Student: The target is translation elongation factor EFTu-like domain-containing protein: MADKAVGKVAHYYDKICVAVVDVTGQLKVGDTIKIAGKAEGDELVQTVESMEIDHEKVKEAKKGQSVGLKVDKKVYEGTPVYKATE

The starting antibody Fv, numbered sequentially along each chain, is: VH: QVQLVESGGGVVRPGRSLRLSCAASGFTFSDYDMNWVRQAPGKGLEWVAYIDDDGDFKYYRDSVKGRFTISRDDSKNTLYLQMNSLRTEDTAVYYCARESLRYGWSYSDQGYILVWGLGTTVTVSS VL: DIVMTQSPLSLSVTPGEPASISCRSSQSKHSEIARDLLDWYLQKPGHSPQLLIYLVSNLASGVPDRFSGSGSGTEYTLKISRVEAEDVGVYYCMQEPYDYDTFGQGTKLEIK

The predicted pose of the binder on its target:
Amino acid sequence: MADKAVGKVAHYYDKICVAVVDVTGQLKVGDTIKIAGKAEGDELVQTVESMEIDHEKVKEAKKGQSVGLKVDKKVYEGTPVYKATE
Amino acid sequence: QVQLVESGGGVVRPGRSLRLSCAASGFTFSDYDMNWVRQAPGKGLEWVAYIDDDGDFKYYRDSVKGRFTISRDDSKNTLYLQMNSLRTEDTAVYYCARESLRYGWSYSDQGYILVWGLGTTVTVSS
Amino acid sequence: DIVMTQSPLSLSVTPGEPASISCRSSQSKHSEIARDLLDWYLQKPGHSPQLLIYLVSNLASGVPDRFSGSGSGTEYTLKISRVEAEDVGVYYCMQEPYDYDTFGQGTKLEIK
Repeated sequence: MADKAVGKVAHYYDKICVAVVDVTGQLKVGDTIKIAGKAEGDELVQTVESMEIDHEKVKEAKKGQSVGLKVDKKVYEGTPVYKATE
Repeated sequence: QVQLVESGGGVVRPGRSLRLSCAASGFTFSDYDMNWVRQAPGKGLEWVAYIDDDGDFKYYRDSVKGRFTISRDDSKNTLYLQMNSLRTEDTAVYYCARESLRYGWSYSDQGYILVWGLGTTVTVSS
Repeated sequence: DIVMTQSPLSLSVTPGEPASISCRSSQSKHSEIARDLLDWYLQKPGHSPQLLIYLVSNLASGVPDRFSGSGSGTEYTLKISRVEAEDVGVYYCMQEPYDYDTFGQGTKLEIK
């Protein structure tokens, strides 16, 4: 099954490794997300351990919300965020 | 052995430009995120700009956005600050600053400023 | 923008006595994602700044254990258990909340 687009990287705080994701689908703590890297073949694959909106933890984000989440690799503005299908 | 030496400071009139250089030695320059920090005469420290090790992410304090450009040339082990449209409030000693290496995969493995250069003086006056 | 406010701005200490410097962030909420990225620097007279403490409480290499750091959220403290003459200078806190660094205004420590 194809992975589902659930958001887009709106900003990346490189100094603290935090991505701001504008959510376009359903995104939950525990989901596995995929974000393409700078070069072809580079891809961040990670589990969402926590998410915050306005410094408050949330367990779920929906279309129209923007969330902050820690990422294990550099991510770039404008890159789609996909949720891996089980 | 780790050393950062700034150059390119001087006395200029408002509206002019200067380019600062920071020569790095004693470490693998391309592995490190870099900063410029300034200190006006008799005043405290003020962060100016940041560039990551790849040169992909650059951040600036609001008062210099659009006027200053940070850059790096890893083949020359050199960090730069291009300062355009200089103002009297830009008068300061400018320090090149190297962050620690980023290790591990925990939240506590963030960079922090570890190594400071000697500073170069920029004076903007009419 | 985050403002870092130090207190006191000036401190005069008898050698051998303790000293304490506070730093308050204008950031209103603690973020578990962004963690407390607060460092302390010392600038001795005529010198470039040097790192004392990173990530709230970790001593930099070569810094004596009479220095300590603590705090969380919006309030942080640097303590010197017994001030020595070599501790003279200006102490700065710095926080990295997002895509910029912000320094406190500095605390000048002098020997009485």

Tutor: Every structure and change in binding here is predicted rather than measured.

Student: Take H: as the heavy chain, L: as the light, and unprefixed residues as the target's. True or false: H:p.Tyr50Leu strengthens binding.

Tutor: False; predicted binding gets far weaker. H:Tyr50, in CDR-H2, hydrogen-bonds to the target's Asp14 and rests against Lys15. With leucine, the antibody cannot be placed reliably, plausibly because that side chain has neither the hydroxyl nor the ring.

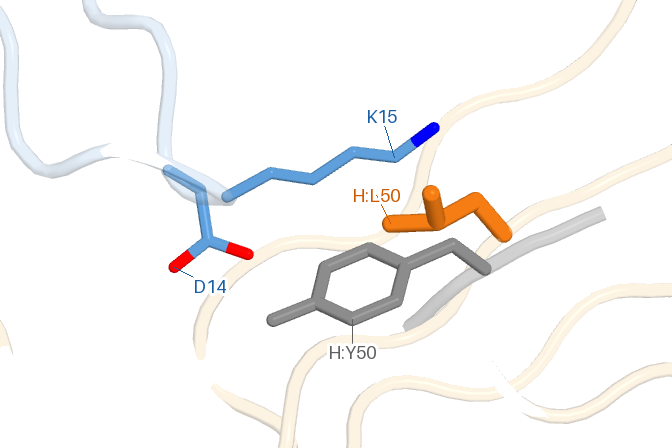
H:p.Tyr50Leu is shown with the old side chain gray, the new one orange, and target Asp14 and Lys15 blue. Throughout, dashed lines are the polar contacts of just the one model drawn; the text counts only contacts that most of the models share.

Student: Suppose H:p.Ser108Arg were present. Would the antibody become a poorer binder?

Tutor: No, a better one by prediction, and this becomes the parent sequence, on which further swaps are made. H:Ser108, in CDR-H3, has no lasting contact. Arginine forms a salt bridge with Asp14, hydrogen-bonds to Tyr12, lies against Cys17 and Lys74, and pairs backbones with Asp72. These gains apparently outweigh the nearby positive charge of Lys74 and the lost packing of H:Trp105 on Asp72 and H:Tyr107 on Lys70.

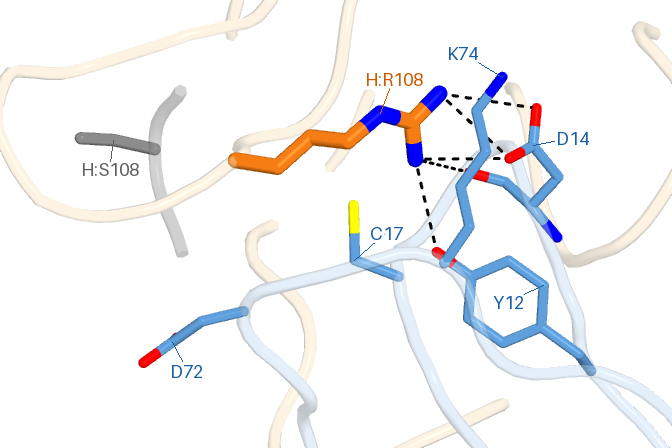
H:p.Ser108Arg is shown with target Tyr12, Asp14, Cys17, Asp72 and Lys74, the old binder overlaid on the new pose.

Student: Is H:p.Tyr50Phe predicted to strengthen or weaken binding?

Tutor: To weaken it greatly, leaving the binding mode uncertain. Phenylalanine keeps the ring that meets Lys15 but lacks the hydroxyl, which suggests that the hydrogen bond to Asp14 matters.

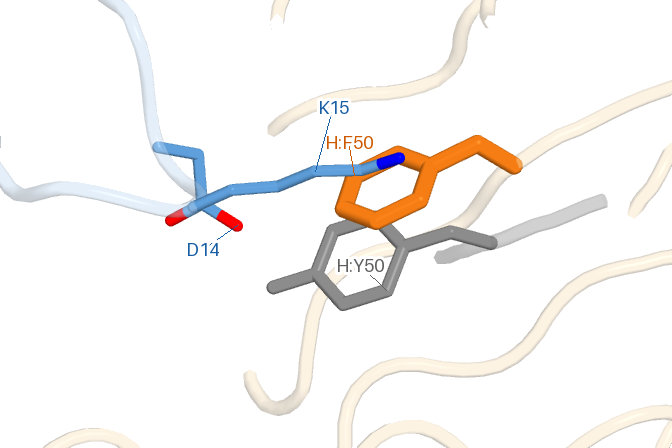
H:p.Tyr50Phe appears beside target Asp14 and Lys15.

Student: Hypothetically, would H:p.Tyr50Ser make binding worse or better?

Tutor: Far worse in the prediction, with no dependable placement. Serine has a hydroxyl, but is probably too short to deliver it to Asp14 or to cover Lys15.

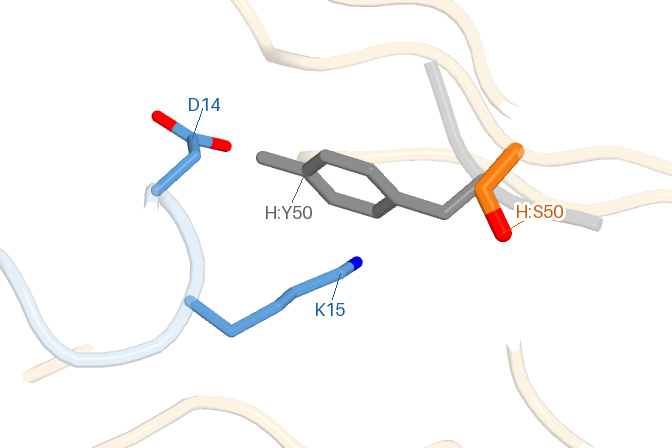
H:p.Tyr50Ser appears beside target Asp14 and Lys15.

Student: If L:p.Glu32Lys were the only difference from the parent sequence, would binding remain the same?

Tutor: No, it is expected to decrease sharply. L:Glu32, in CDR-L1, lies against Lys57 and hydrogen-bonds through its backbone to Glu52. The variant's position is unresolved, but repulsion between the new lysine and Lys57 is a reasonable explanation.

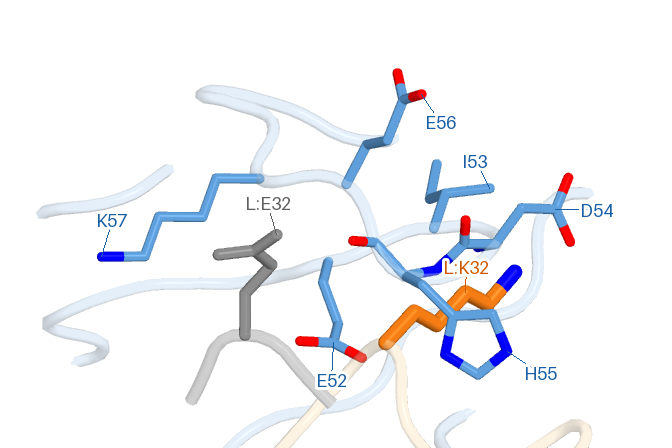
L:p.Glu32Lys is overlaid on the earlier pose, with target Glu52 through Lys57.

Student: Any binding penalty from H:p.Tyr50Lys?

Tutor: Yes, a large predicted penalty, and no convincing complex. Lysine could in principle pair with Asp14, but it puts a flexible, positive chain near Lys15. The site seems to need tyrosine's ring and hydroxyl together.

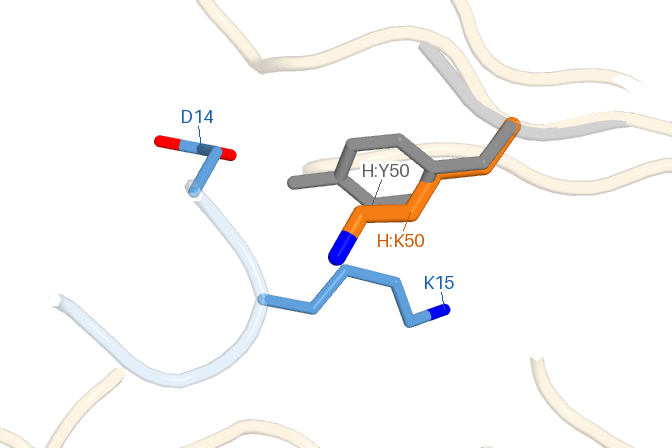
H:p.Tyr50Lys is overlaid on the earlier pose, with target Asp14 and Lys15.

Student: True or false: L:p.Asp99Tyr strengthens binding.

Tutor: False; computed binding gets much weaker. L:Asp99, in CDR-L3, sits against Tyr13, and the variant has no trustworthy fit. Crowding or the loss of negative charge may contribute, though that contact alone hardly explains so large a drop.

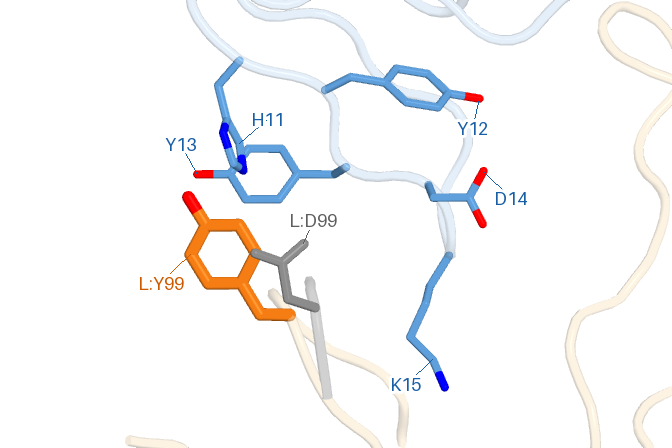
L:p.Asp99Tyr is overlaid on the earlier pose, with target His11 through Lys15.

Student: Suppose this round brings H:p.Gly111Glu. Would the antibody become a poorer binder?

Tutor: Yes, a poorer one as modelled. Neither residue at this CDR-H3 position steadily touches the target, yet H:Arg108 loses its salt bridge to Asp14, and L:Ala34 its contact with Ile16. Glycine may permit a loop shape that supports those contacts.

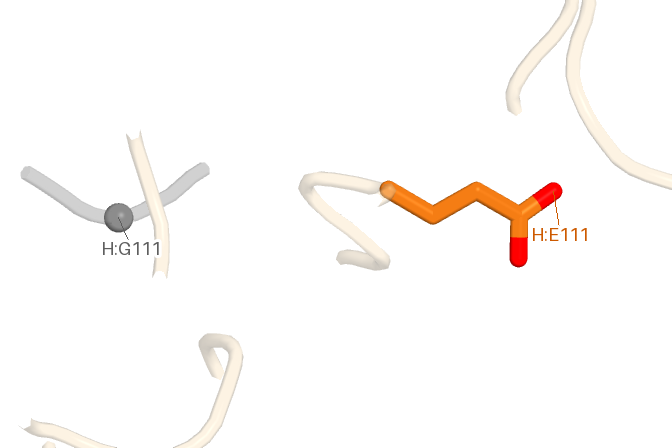
H:p.Gly111Glu is shown with the old binder overlaid on the new pose and no target residue close enough to draw.

Student: Is H:p.Asp109Met predicted to strengthen or weaken binding?

Tutor: To strengthen it, so the swap joins the parent sequence. In CDR-H3, H:Asp109 forms a salt bridge with Lys70, whereas methionine only grazes Cys17, and L:Ala34 loses contact with Ile16. The contacts don't explain the gain; perhaps stripping water from the aspartate costs more than its bridge repays.

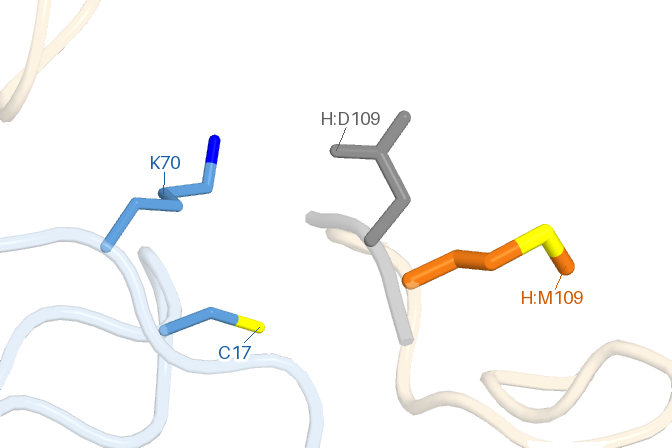
H:p.Asp109Met appears with target Cys17 and Lys70.

Student: Would H:p.Asp53Gly make binding worse or better?

Tutor: Worse, according to the prediction. H:Asp53 belongs to a cluster of CDR-H2 aspartates forming salt bridges with Lys74. Glycine offers no contact in return, and the neighbouring acids apparently cannot compensate.

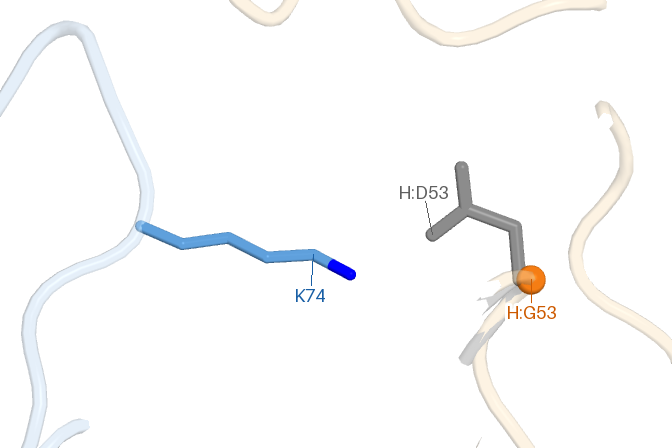
H:p.Asp53Gly appears with target Lys74.

Student: If L:p.Ile33Phe were the only change, would binding remain the same?

Tutor: No, predicted binding increases, and the swap is carried forward. L:Ile33, in CDR-L1, covers Val18, Met51, Glu52, Gly68, Leu69 and Lys70. Phenylalanine covers much the same patch, trading Met51 for Ser50 and losing a backbone hydrogen bond to Glu52. Elsewhere, L:Glu96 gains a salt bridge with Lys15. The broad ring may fit this largely strand-built surface better.

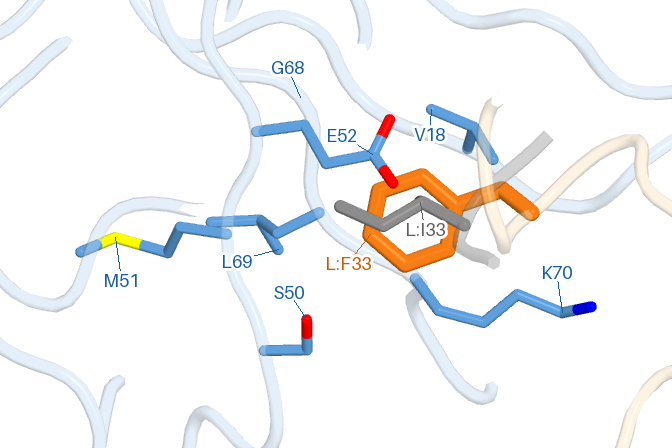
L:p.Ile33Phe appears with target Val18, Ser50 through Glu52, and Gly68 through Lys70.

Student: Any binding penalty from L:p.His30Phe?

Tutor: None predicted, and no bonus either, so the parent sequence stays. Both rings merely brush His55 from CDR-L1, which probably leaves little to gain or lose.

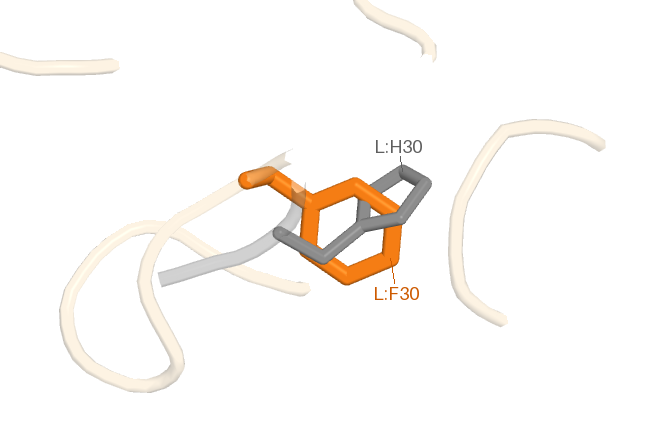
L:p.His30Phe is shown with no target residue close enough to draw.

Student: True or false: H:p.Asp52Asn strengthens binding.

Tutor: False; modelled binding gets weaker. H:Asp52, in CDR-H2, sits near the like-charged Asp14 but forms a salt bridge with Lys74. Neutral asparagine rests against Asp14 and gives up that bridge, while L:Glu96 loses its own to Lys15. Those losses seem to outweigh both the relieved repulsion and new hydrogen bonds from H:Tyr103 to Lys74 and from H:Arg108 to the Asp14 backbone.

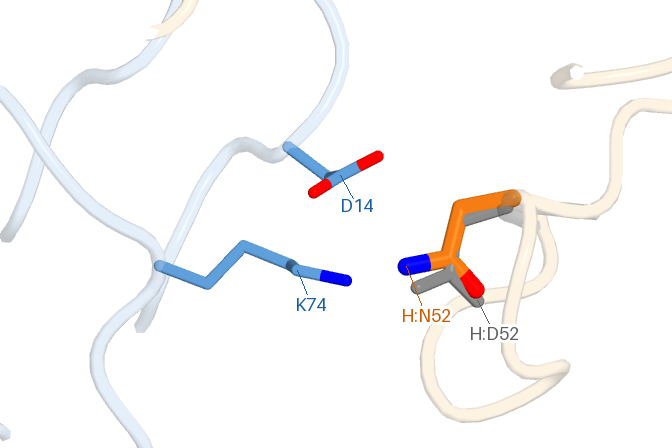
H:p.Asp52Asn appears with target Asp14 and Lys74.

Student: Suppose H:p.Phe57Leu were present. Would the antibody become a poorer binder?

Tutor: Yes, a much poorer one by prediction. H:Phe57, in CDR-H2, nestles among Tyr12, Asp14, Lys74 and Tyr76, and with leucine no reliable arrangement emerges. Hydrophobicity alone seems insufficient; the target's tyrosines probably favor a flat aromatic partner.

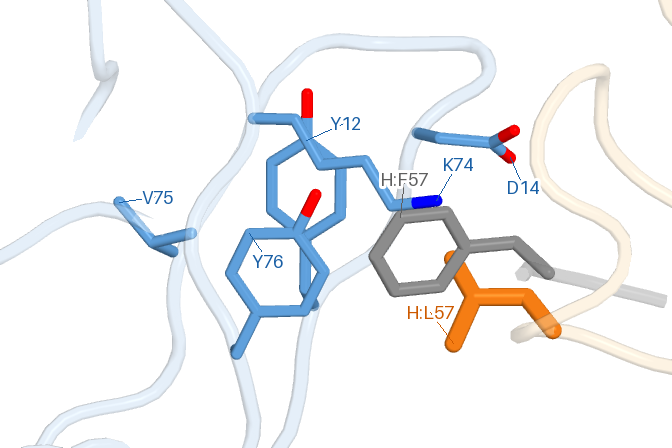
H:p.Phe57Leu appears with target Tyr12, Asp14, Lys74, Val75 and Tyr76.

Student: Is H:p.Tyr103Trp predicted to strengthen or weaken binding?

Tutor: Neither; predicted binding stays about the same, and the swap is not kept. H:Tyr103, in CDR-H3, skims Lys74, while tryptophan settles against it. Extra contact with an already well-surrounded lysine apparently adds little.

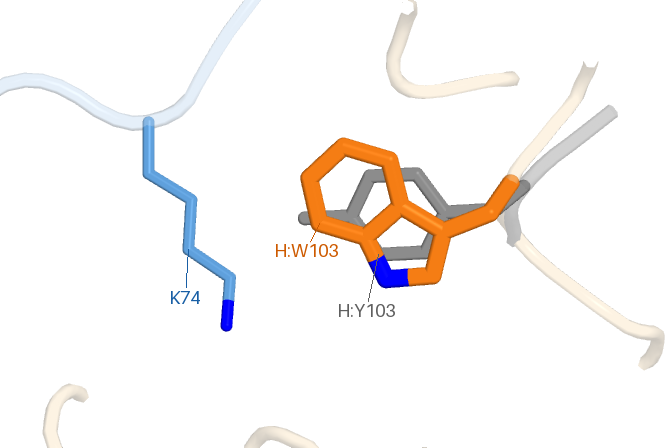
H:p.Tyr103Trp appears with target Lys74.

Student: Hypothetically, would L:p.Pro97Tyr make binding worse or better?

Tutor: Better, as computed, and it enters the parent sequence. L:Pro97, in CDR-L3, has no persistent contact, and tyrosine only just reaches His55. The benefit may be indirect, through CDR-L1: L:His30 now meets Glu56, while L:Phe33 gains packing against Met51 and a backbone hydrogen bond to Lys70.

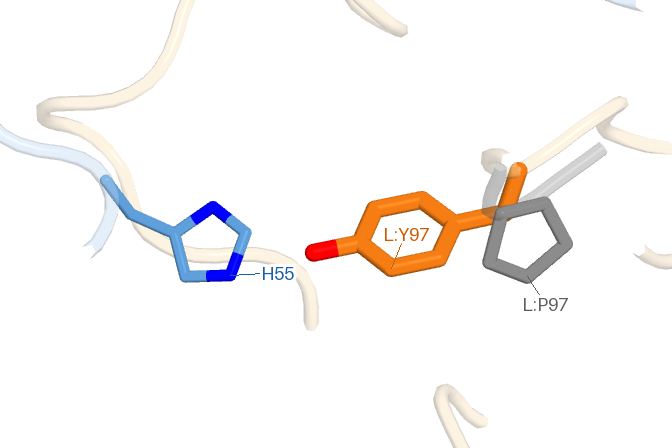
L:p.Pro97Tyr appears with target His55.

Student: Which design ranks best across the rounds?

Tutor: The one combining H:p.Ser108Arg/H:p.Asp109Met/L:p.Ile33Phe/L:p.Pro97Tyr. It is predicted to bind far better than the start, with a confidently modelled interface. Its sequence is: VH: QVQLVESGGGVVRPGRSLRLSCAASGFTFSDYDMNWVRQAPGKGLEWVAYIDDDGDFKYYRDSVKGRFTISRDDSKNTLYLQMNSLRTEDTAVYYCARESLRYGWSYRMQGYILVWGLGTTVTVSS VL: DIVMTQSPLSLSVTPGEPASISCRSSQSKHSEFARDLLDWYLQKPGHSPQLLIYLVSNLASGVPDRFSGSGSGTEYTLKISRVEAEDVGVYYCMQEYYDYDTFGQGTKLEIK

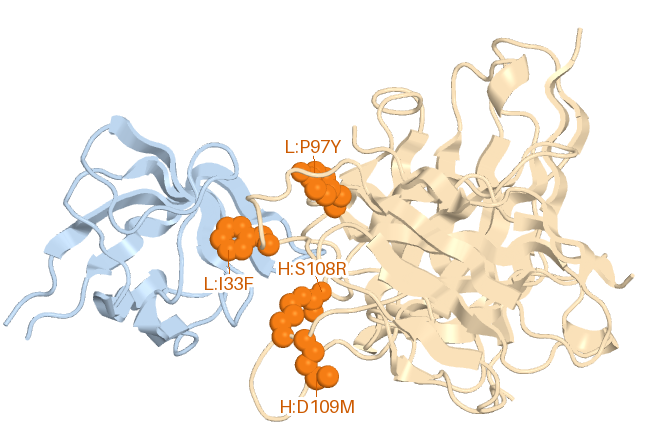
The whole final complex shows the target pale blue, the binder pale orange, and side chains that differ from the start as orange spheres.

Student: What does this target want from a binder?

Tutor: The predictions favor a mix of aromatic and charged side chains around the target's Asp14, Lys15 and Lys74. H:Tyr50 supplies a ring with a hydroxyl, H:Phe57 an aromatic face beside Tyr12 and Tyr76, and H:Arg108 a long positive arm to Asp14. Acids such as H:Asp52 and H:Asp53 meet Lys74, while L:Glu96 and L:Asp101 meet Lys15.

They also favor L:Phe33 over the patch around Val18 and Leu69, acidic L:Glu32 beside Lys57, and, for less clear reasons, H:Met109 and L:Tyr97. They argue against replacing H:Tyr50, trading H:Phe57 for leucine, removing the acids beside Lys74, reversing the charge of L:Glu32, or putting tyrosine in place of L:Asp99 or glutamate in place of H:Gly111.